# Nanobody mutations against a multi-sensor hybrid histidine kinase

Target, a multi-sensor hybrid histidine kinase from Pseudomonadota: MSDADLNLLPLIDDEVIVELRDVMEDGFAELINIFLQDLPVQIEQLQGAIAQGNADDLYRVAHKLKSGCGSIGAPRLTELVRRLEQAGRQKTLEGAVELLRQAETVAGETVAGLQAQLN

Starting nanobody, numbered sequentially along the chain: QVQLQESGGGLVQAGGSLRLSCAASGNISSIFFTGWYRQAPGKEREFVAGIFRGSTSYADSVKGRFTISRDNAKNTVYLQMNSLKPEDTAVYYCAANTRSPTRMYWGQGTQVTVSS

Here is the predicted structure of the unmutated complex.
Amino acid sequence: MSDADLNLLPLIDDEVIVELRDVMEDGFAELINIFLQDLPVQIEQLQGAIAQGNADDLYRVAHKLKSGCGSIGAPRLTELVRRLEQAGRQKTLEGAVELLRQAETVAGETVAGLQAQLN
Amino acid sequence: QVQLQESGGGLVQAGGSLRLSCAASGNISSIFFTGWYRQAPGKEREFVAGIFRGSTSYADSVKGRFTISRDNAKNTVYLQMNSLKPEDTAVYYCAANTRSPTRMYWGQGTQVTVSS
């Protein structure tokens, strides 16, 4: 999926958010906050894996982050992390620095979008 | 606790520029995101620009006109606003997210008014 196609994915999936509020009730804010607490750490781990050329760690961290992003309703970030996961799986790290740069930009937008949900 | 103090708002003619500042103090070591938001009368608060671990992001409505930056020595984040339009009129808020503890802090807001 190209950069133009990436922008067609929403930052926040409103349907996922509605479902999470319904299912989690009082736990909704805690779920968001756990994701936000973990996000900067996981991004740092991706950066470290790429810098060290460690494709297995890149795959492992990206796989976990992808699941979290999907569960919280962040499809644009999910897709970027999926591409990082694929780079780790295929041991083809040549484009991973740029993918991470894009993911950090979208992560910032996602933080803002999720915080808006926490009133 | 984190305290955020905005400054730099005011009245400006369309096409003009302003620079907003957000000075952070207190237990700031775990801040991982600082952002600017704005709220116009009768509208919901909206994201304007943010810095996540040094990477900048912008709302589509301000791309190319606004620039967010950070001076780590002063613990201050800036929003340079160029080519201002009447639609940019709002109260601008600075916000920061910390990791330890996981929390969001807000400034008091600064009024920006762009006259036509």

All structures and changes in binding described here are predictions, not measurements.

## R53Y

Q: With the starting nanobody as the template, what does R53Y in CDR2 do?

A: Predicted affinity falls sharply. The binder's R53 lies against target P40, I43 and E44, hydrogen-bonds to Q47 and forms a salt bridge with target E104. Tyrosine cannot form that bridge, but the candidate has no reliable pose, so the cause is uncertain.

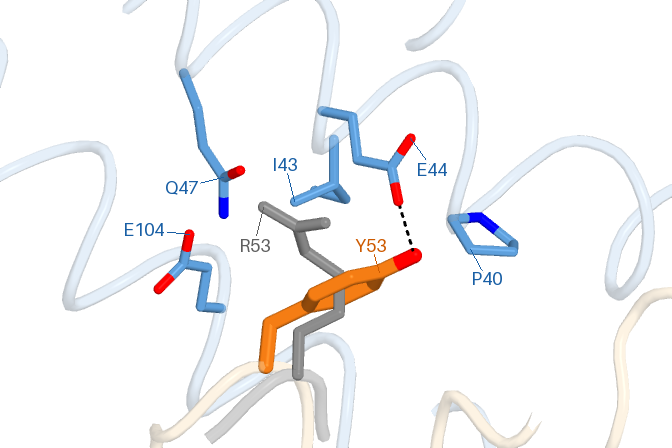
R53Y beside target P40, I43, E44, Q47 and E104, with the old side chain gray, the new one orange and target residues blue. Here and below, any dashes link polar atoms that lie close in one sampled model; the description keeps to bonds found in a majority of the models.

## R53K + S57A

Q: How does the CDR2 pair R53K + S57A compare with the template?

A: It is expected to be a much weaker binder. Lysine keeps the positive charge with less reach, while alanine removes the hydroxyl from binder S57, which touches target E109. No dependable pose emerges, and neither mutation can be singled out.

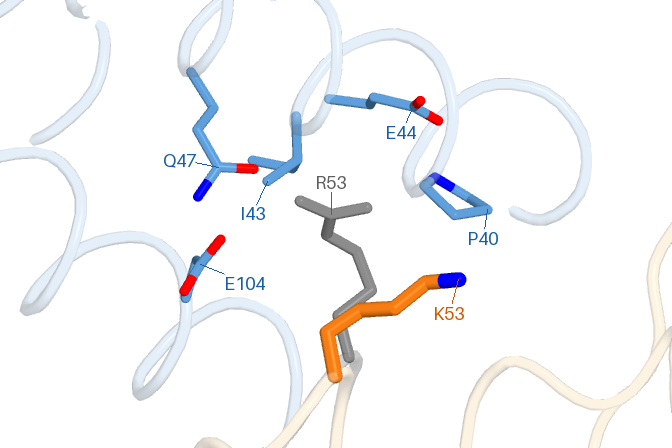
R53K, overlaid on the template's pose, with target P40, I43, E44, Q47 and E104.

## R53F

Q: What happens with R53F alone?

A: The modelled interface deteriorates. In a shifted pose, the ring touches target P40, I43, E44 and Q47, but arginine's hydrogen bond and salt bridge are gone. A new bridge from binder R99 to target E44 apparently does not compensate.

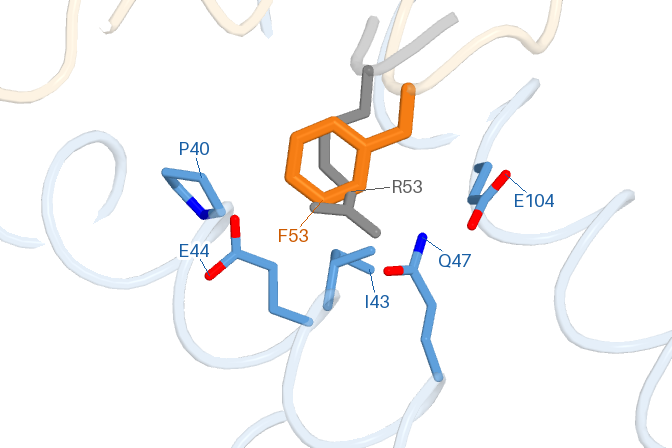
R53F with target P40, I43, E44, Q47 and E104.

## F32W + R99K

Q: What is the effect of F32W + R99K, in CDR1 and CDR3?

A: The pair is computed to be highly unfavorable. In the template, F32 rests on target P40, and R99 on Q37 and V41. A larger ring or a shorter basic side chain might fit poorly, but without a trustworthy pose this is conjecture.

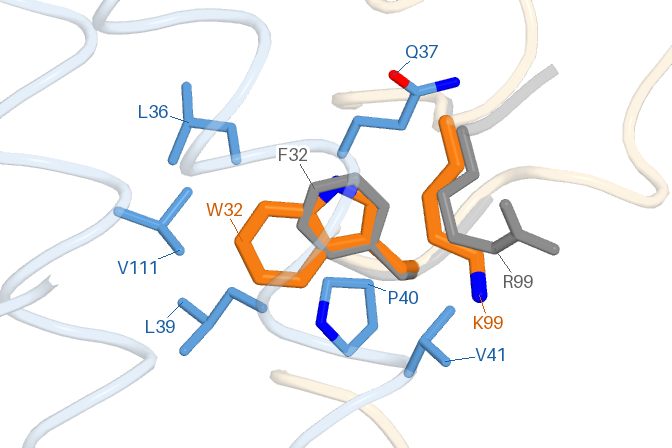
F32W + R99K, overlaid on the template's pose, with target L36, Q37, L39, P40, V41 and V111.

## F33L

Q: How does F33L in CDR1 fare?

A: Predicted affinity drops steeply, and the pose becomes uncertain. The binder's F33 covers target G108 and V111. Glycine leaves an exposed patch of helix that a flat ring probably covers better than a branched side chain.

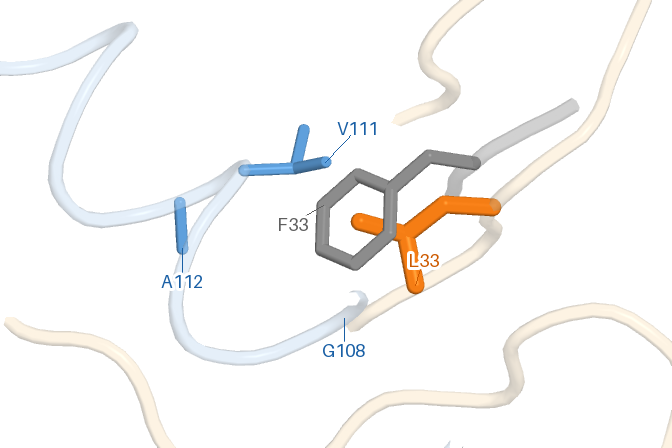
F33L with target G108, V111 and A112.

## F33L + S57N

Q: What does the combination F33L + S57N give?

A: A much weaker binder is expected, again without a reliable pose. Asparagine places a larger polar group where serine meets target E109. Since F33L alone has a similar outcome, little can be inferred about S57N.

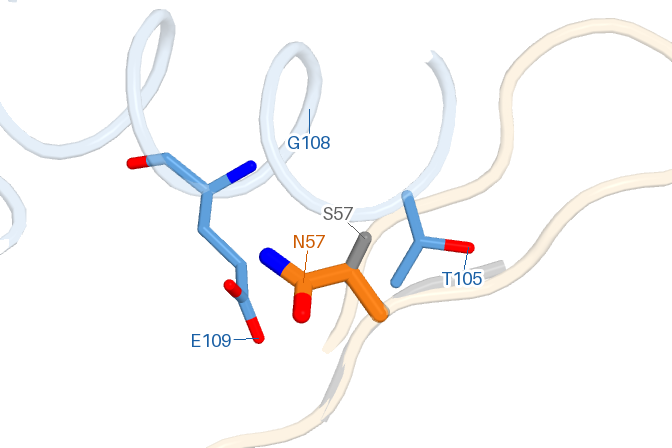
S57N, overlaid on the template's pose, with target T105, G108 and E109.

## F33M + R53H

Q: How does the template respond to F33M + R53H?

A: This combination is computed to be strongly unfavorable. Flexible methionine replaces the ring over target G108 and V111, and a shorter, mostly neutral histidine replaces the arginine paired with target E104. Either could be responsible, and no convincing pose settles it.

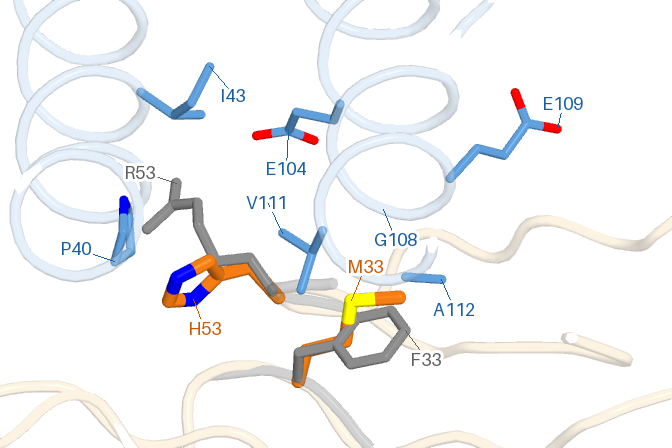
F33M + R53H, overlaid on the template's pose, with target P40, I43, E104, G108, E109, V111 and A112.

## F32Y + R53Y

Q: What comes of placing two tyrosines with F32Y + R53Y?

A: Predicted affinity is about unchanged, and the template stays. The pose shifts, with binder Y32 still on target P40. Y53 touches P40, I43 and E44 and hydrogen-bonds to E44, which also gains a salt bridge from binder R99. Comparison with R53Y alone suggests that F32Y offsets its penalty, though Y32's contact does not explain how.

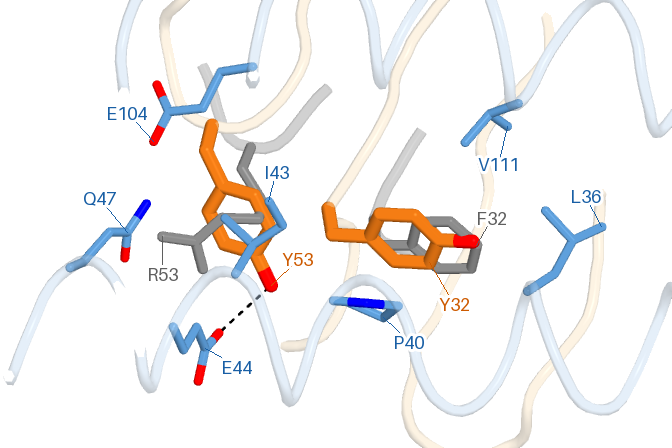
F32Y + R53Y with target L36, P40, I43, E44, Q47, E104 and V111.

## T102N

Q: What does T102N in CDR3 do?

A: The modelled interface deteriorates badly. The binder's T102 sits against target N33 and Q37. In a shifted pose, asparagine touches N33 and hydrogen-bonds to its backbone but loses Q37. Threonine's compact, branched shape may matter more than an extra hydrogen bond.

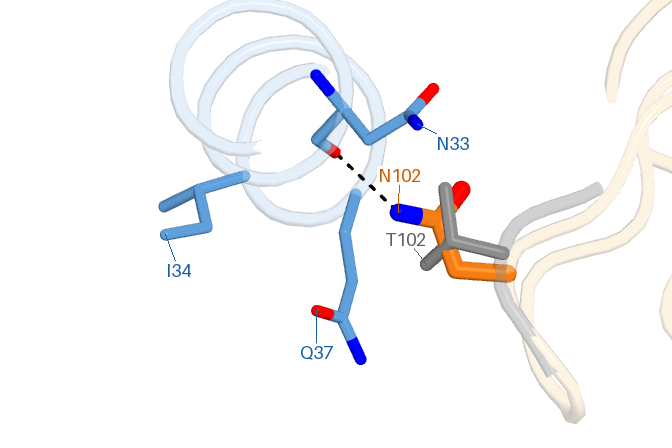
T102N with target N33, I34 and Q37.

## M104E

Q: How does M104E in CDR3 compare with the template?

A: Predicted affinity rises, and this candidate becomes the template. Like methionine, the binder's new E104 touches target Q115, and its polar tip may suit that amide better. The pose also shifts, giving binder R53 a salt bridge to target E44 and R99 a hydrogen bond to the backbone of target Q37. The benefit may therefore be partly indirect.

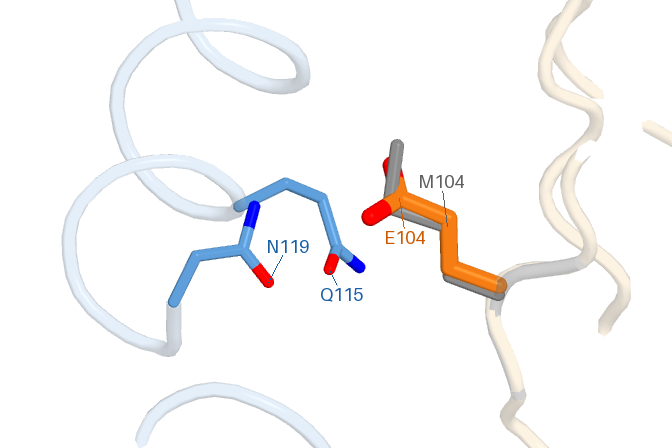
M104E with target Q115 and N119.

## T56Q + E104L

Q: What follows from T56Q + E104L, in the binder's CDR2 and CDR3?

A: The candidate is expected to be a far weaker binder. The backbone of binder T56 hydrogen-bonds to target T105, whereas Q56 only grazes it. Leucine still touches target Q115 but offers no polar group. Both changes plausibly contribute.

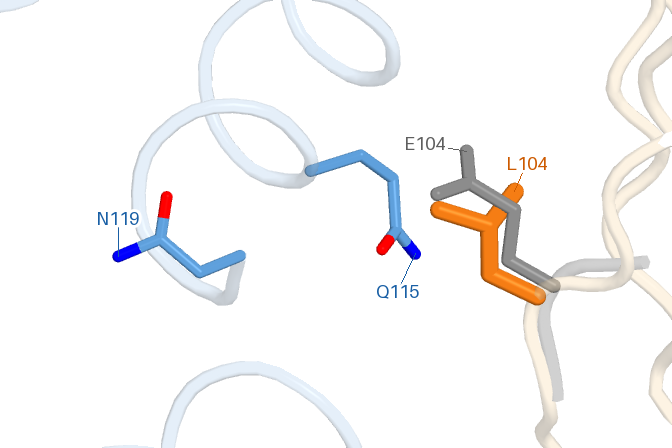
E104L with target Q115 and N119.

## R53L + S55A

Q: What is the result of R53L + S55A in CDR2?

A: The pair is computed to be favorable and joins M104E in the template. L53 stays on target P40 and I43 while giving up arginine's salt bridges to target E44 and E104 and its hydrogen bond to Q47. A55 still touches target E104, without serine's hydrogen bond.

Leucine may suit the nonpolar patch, and exposed polar bonds often add little because water competes for them. Neither mutation is tested alone, but arginine is evidently replaceable in this setting.

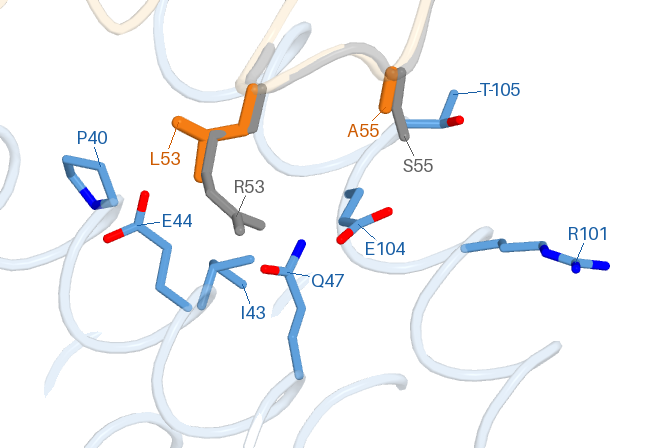
R53L + S55A with target P40, I43, E44, Q47, R101, E104 and T105.

## N97T

Q: How does N97T in CDR3 affect the template?

A: Predicted affinity falls. The binder's N97 only brushes target V111 and Q115, yet the candidate adopts a different pose, with T97 against target M24. Such light contacts hardly explain the move, though asparagine may help shape the loop.

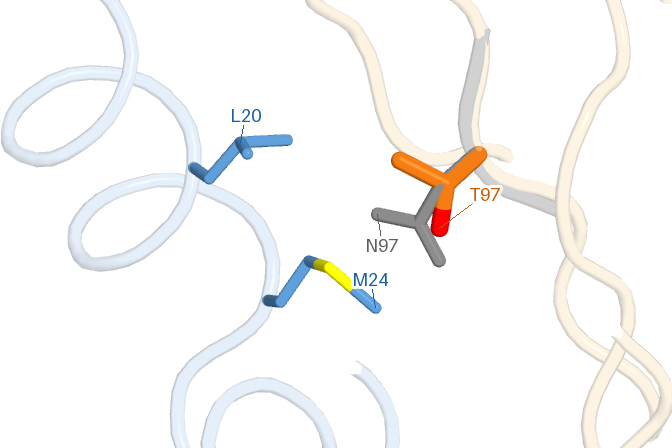
N97T with target L20 and M24, the template overlaid on the new pose.

## T56P + S100E

Q: What do T56P + S100E, in CDR2 and CDR3, do together?

A: The modelled interface improves, and both mutations enter the template. P56 keeps the backbone hydrogen bond to target T105, while binder position 100 makes no lasting contact before or after. Binder F33 gains contact with target A112, and S57 trades a hydrogen bond to the T105 backbone for packing against that residue. Proline may stiffen CDR2 usefully, but its effect cannot be separated from that of S100E.

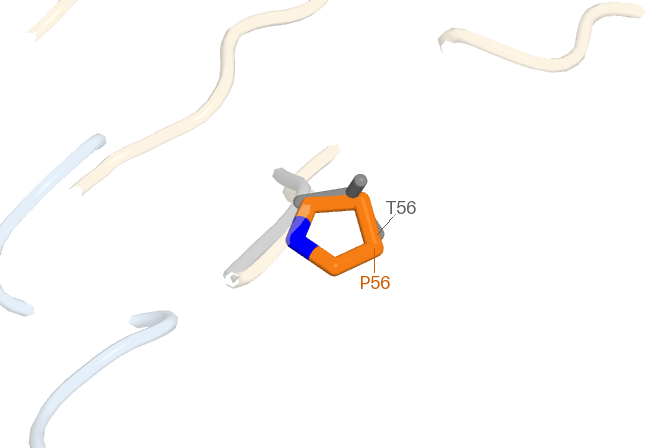
T56P, with no target residue near enough to be drawn.

## F32H + Y58H

Q: How do the two histidines of F32H + Y58H, in CDR1 and CDR2, fare?

A: They are computed to be very unfavorable. Binder F32 now spans target L36, P40 and V111, while the smaller, more polar H32 keeps only P40. Either residue at binder position 58 merely skims target E109. Binder N97 also loses the hydrogen bond it makes to Q115 in this template, and R99 loses contact with P40. Reduced hydrophobic cover is a likely, though unisolated, cause.

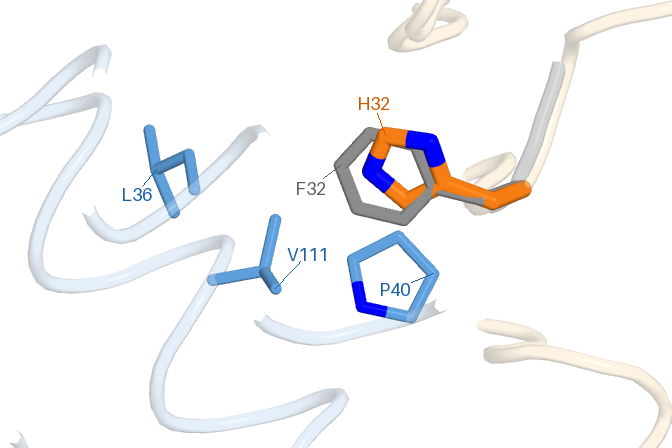
F32H with target L36, P40 and V111.

## F52Y + E104D

Q: What happens with F52Y + E104D, in the binder's CDR2 and CDR3?

A: Predicted affinity plunges, and no credible pose is found. Binder F52 nestles among target L39, P40, I43, E104, A107, G108 and V111, where an added hydroxyl could be crowded or buried without a partner. Aspartate also shortens the side chain that reaches target Q115, so either mutation could be at fault.

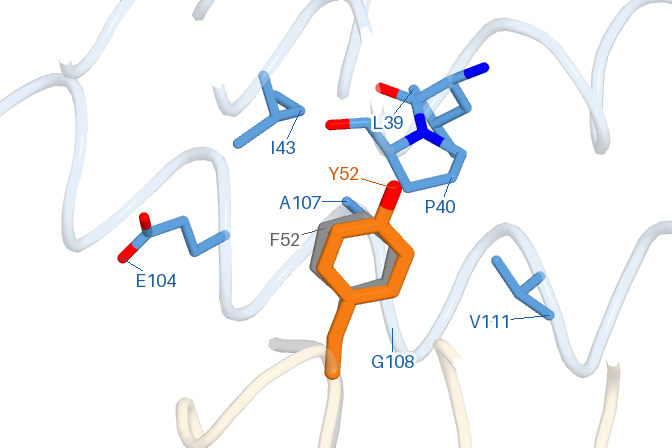
F52Y, overlaid on the template's pose, with target L39, P40, I43, E104, A107, G108 and V111.

## N97L + T102P

Q: What is the effect of N97L + T102P in CDR3?

A: A much weaker binder is expected. Leucine cannot make N97's hydrogen bond to target Q115 and hardly reaches Q115 or V111. P102 keeps target Q37 but loses N33. As the pose shifts, binder F32 leaves V111, and the hydrogen bonds from P56 to T105 and R99 to Q37 disappear, suggesting that the altered loop unsettles the wider interface.

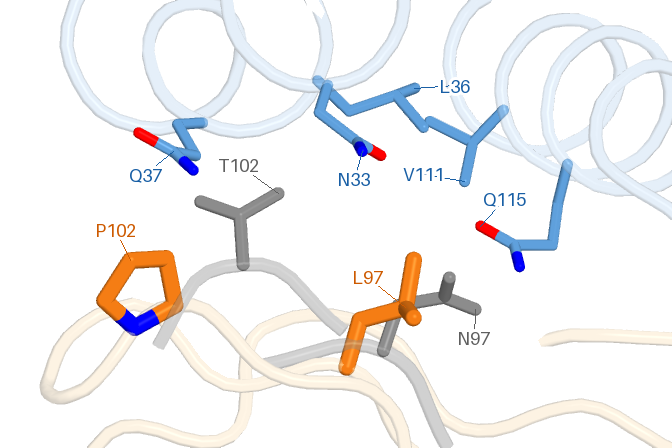
N97L + T102P with target N33, L36, Q37, V111 and Q115.

## The final design

The best design carries R53L + S55A + T56P + S100E + M104E. It has a confidently modelled interface and is expected to be a much stronger binder than the starting nanobody.

Final sequence: QVQLQESGGGLVQAGGSLRLSCAASGNISSIFFTGWYRQAPGKEREFVAGIFLGAPSYADSVKGRFTISRDNAKNTVYLQMNSLKPEDTAVYYCAANTREPTREYWGQGTQVTVSS

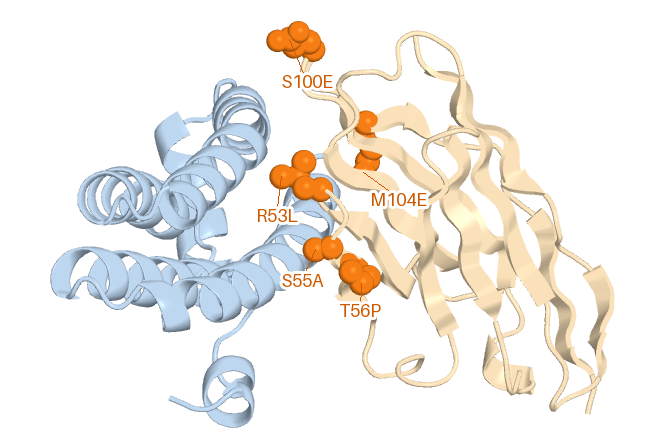
The final complex, with the target pale blue, the binder pale orange and the mutated side chains as orange spheres.

## What this target wants

The predictions favor hydrophobic cover across two target helices. Binder F52 fills the patch around target L39, P40, I43, A107, G108 and V111. F32 covers L36, P40 and V111, F33 covers G108, V111 and A112, and framework Y37 and F47 also meet A112. Phenylalanine is the safest choice at binder positions 32, 33 and 52, although tyrosine is tolerated at 32 alongside Y53.

In CDR2, the models favor nonpolar L53 with small A55 beside target P40, I43, E44 and E104. They also favor P56, whose backbone bonds to target T105, when it comes with E100 in CDR3. In that loop they prefer binder N97 and E104 at target Q115 and compact T102 at N33 and Q37, with R99 retained against Q37, P40 and V41.

The predictions argue against aliphatic replacements for binder F33, a lone aromatic substitution at 53, and the tested changes to N97 and T102. Polar bonds alone are a poor guide here: predicted affinity can fall as one is gained and rise as several are lost.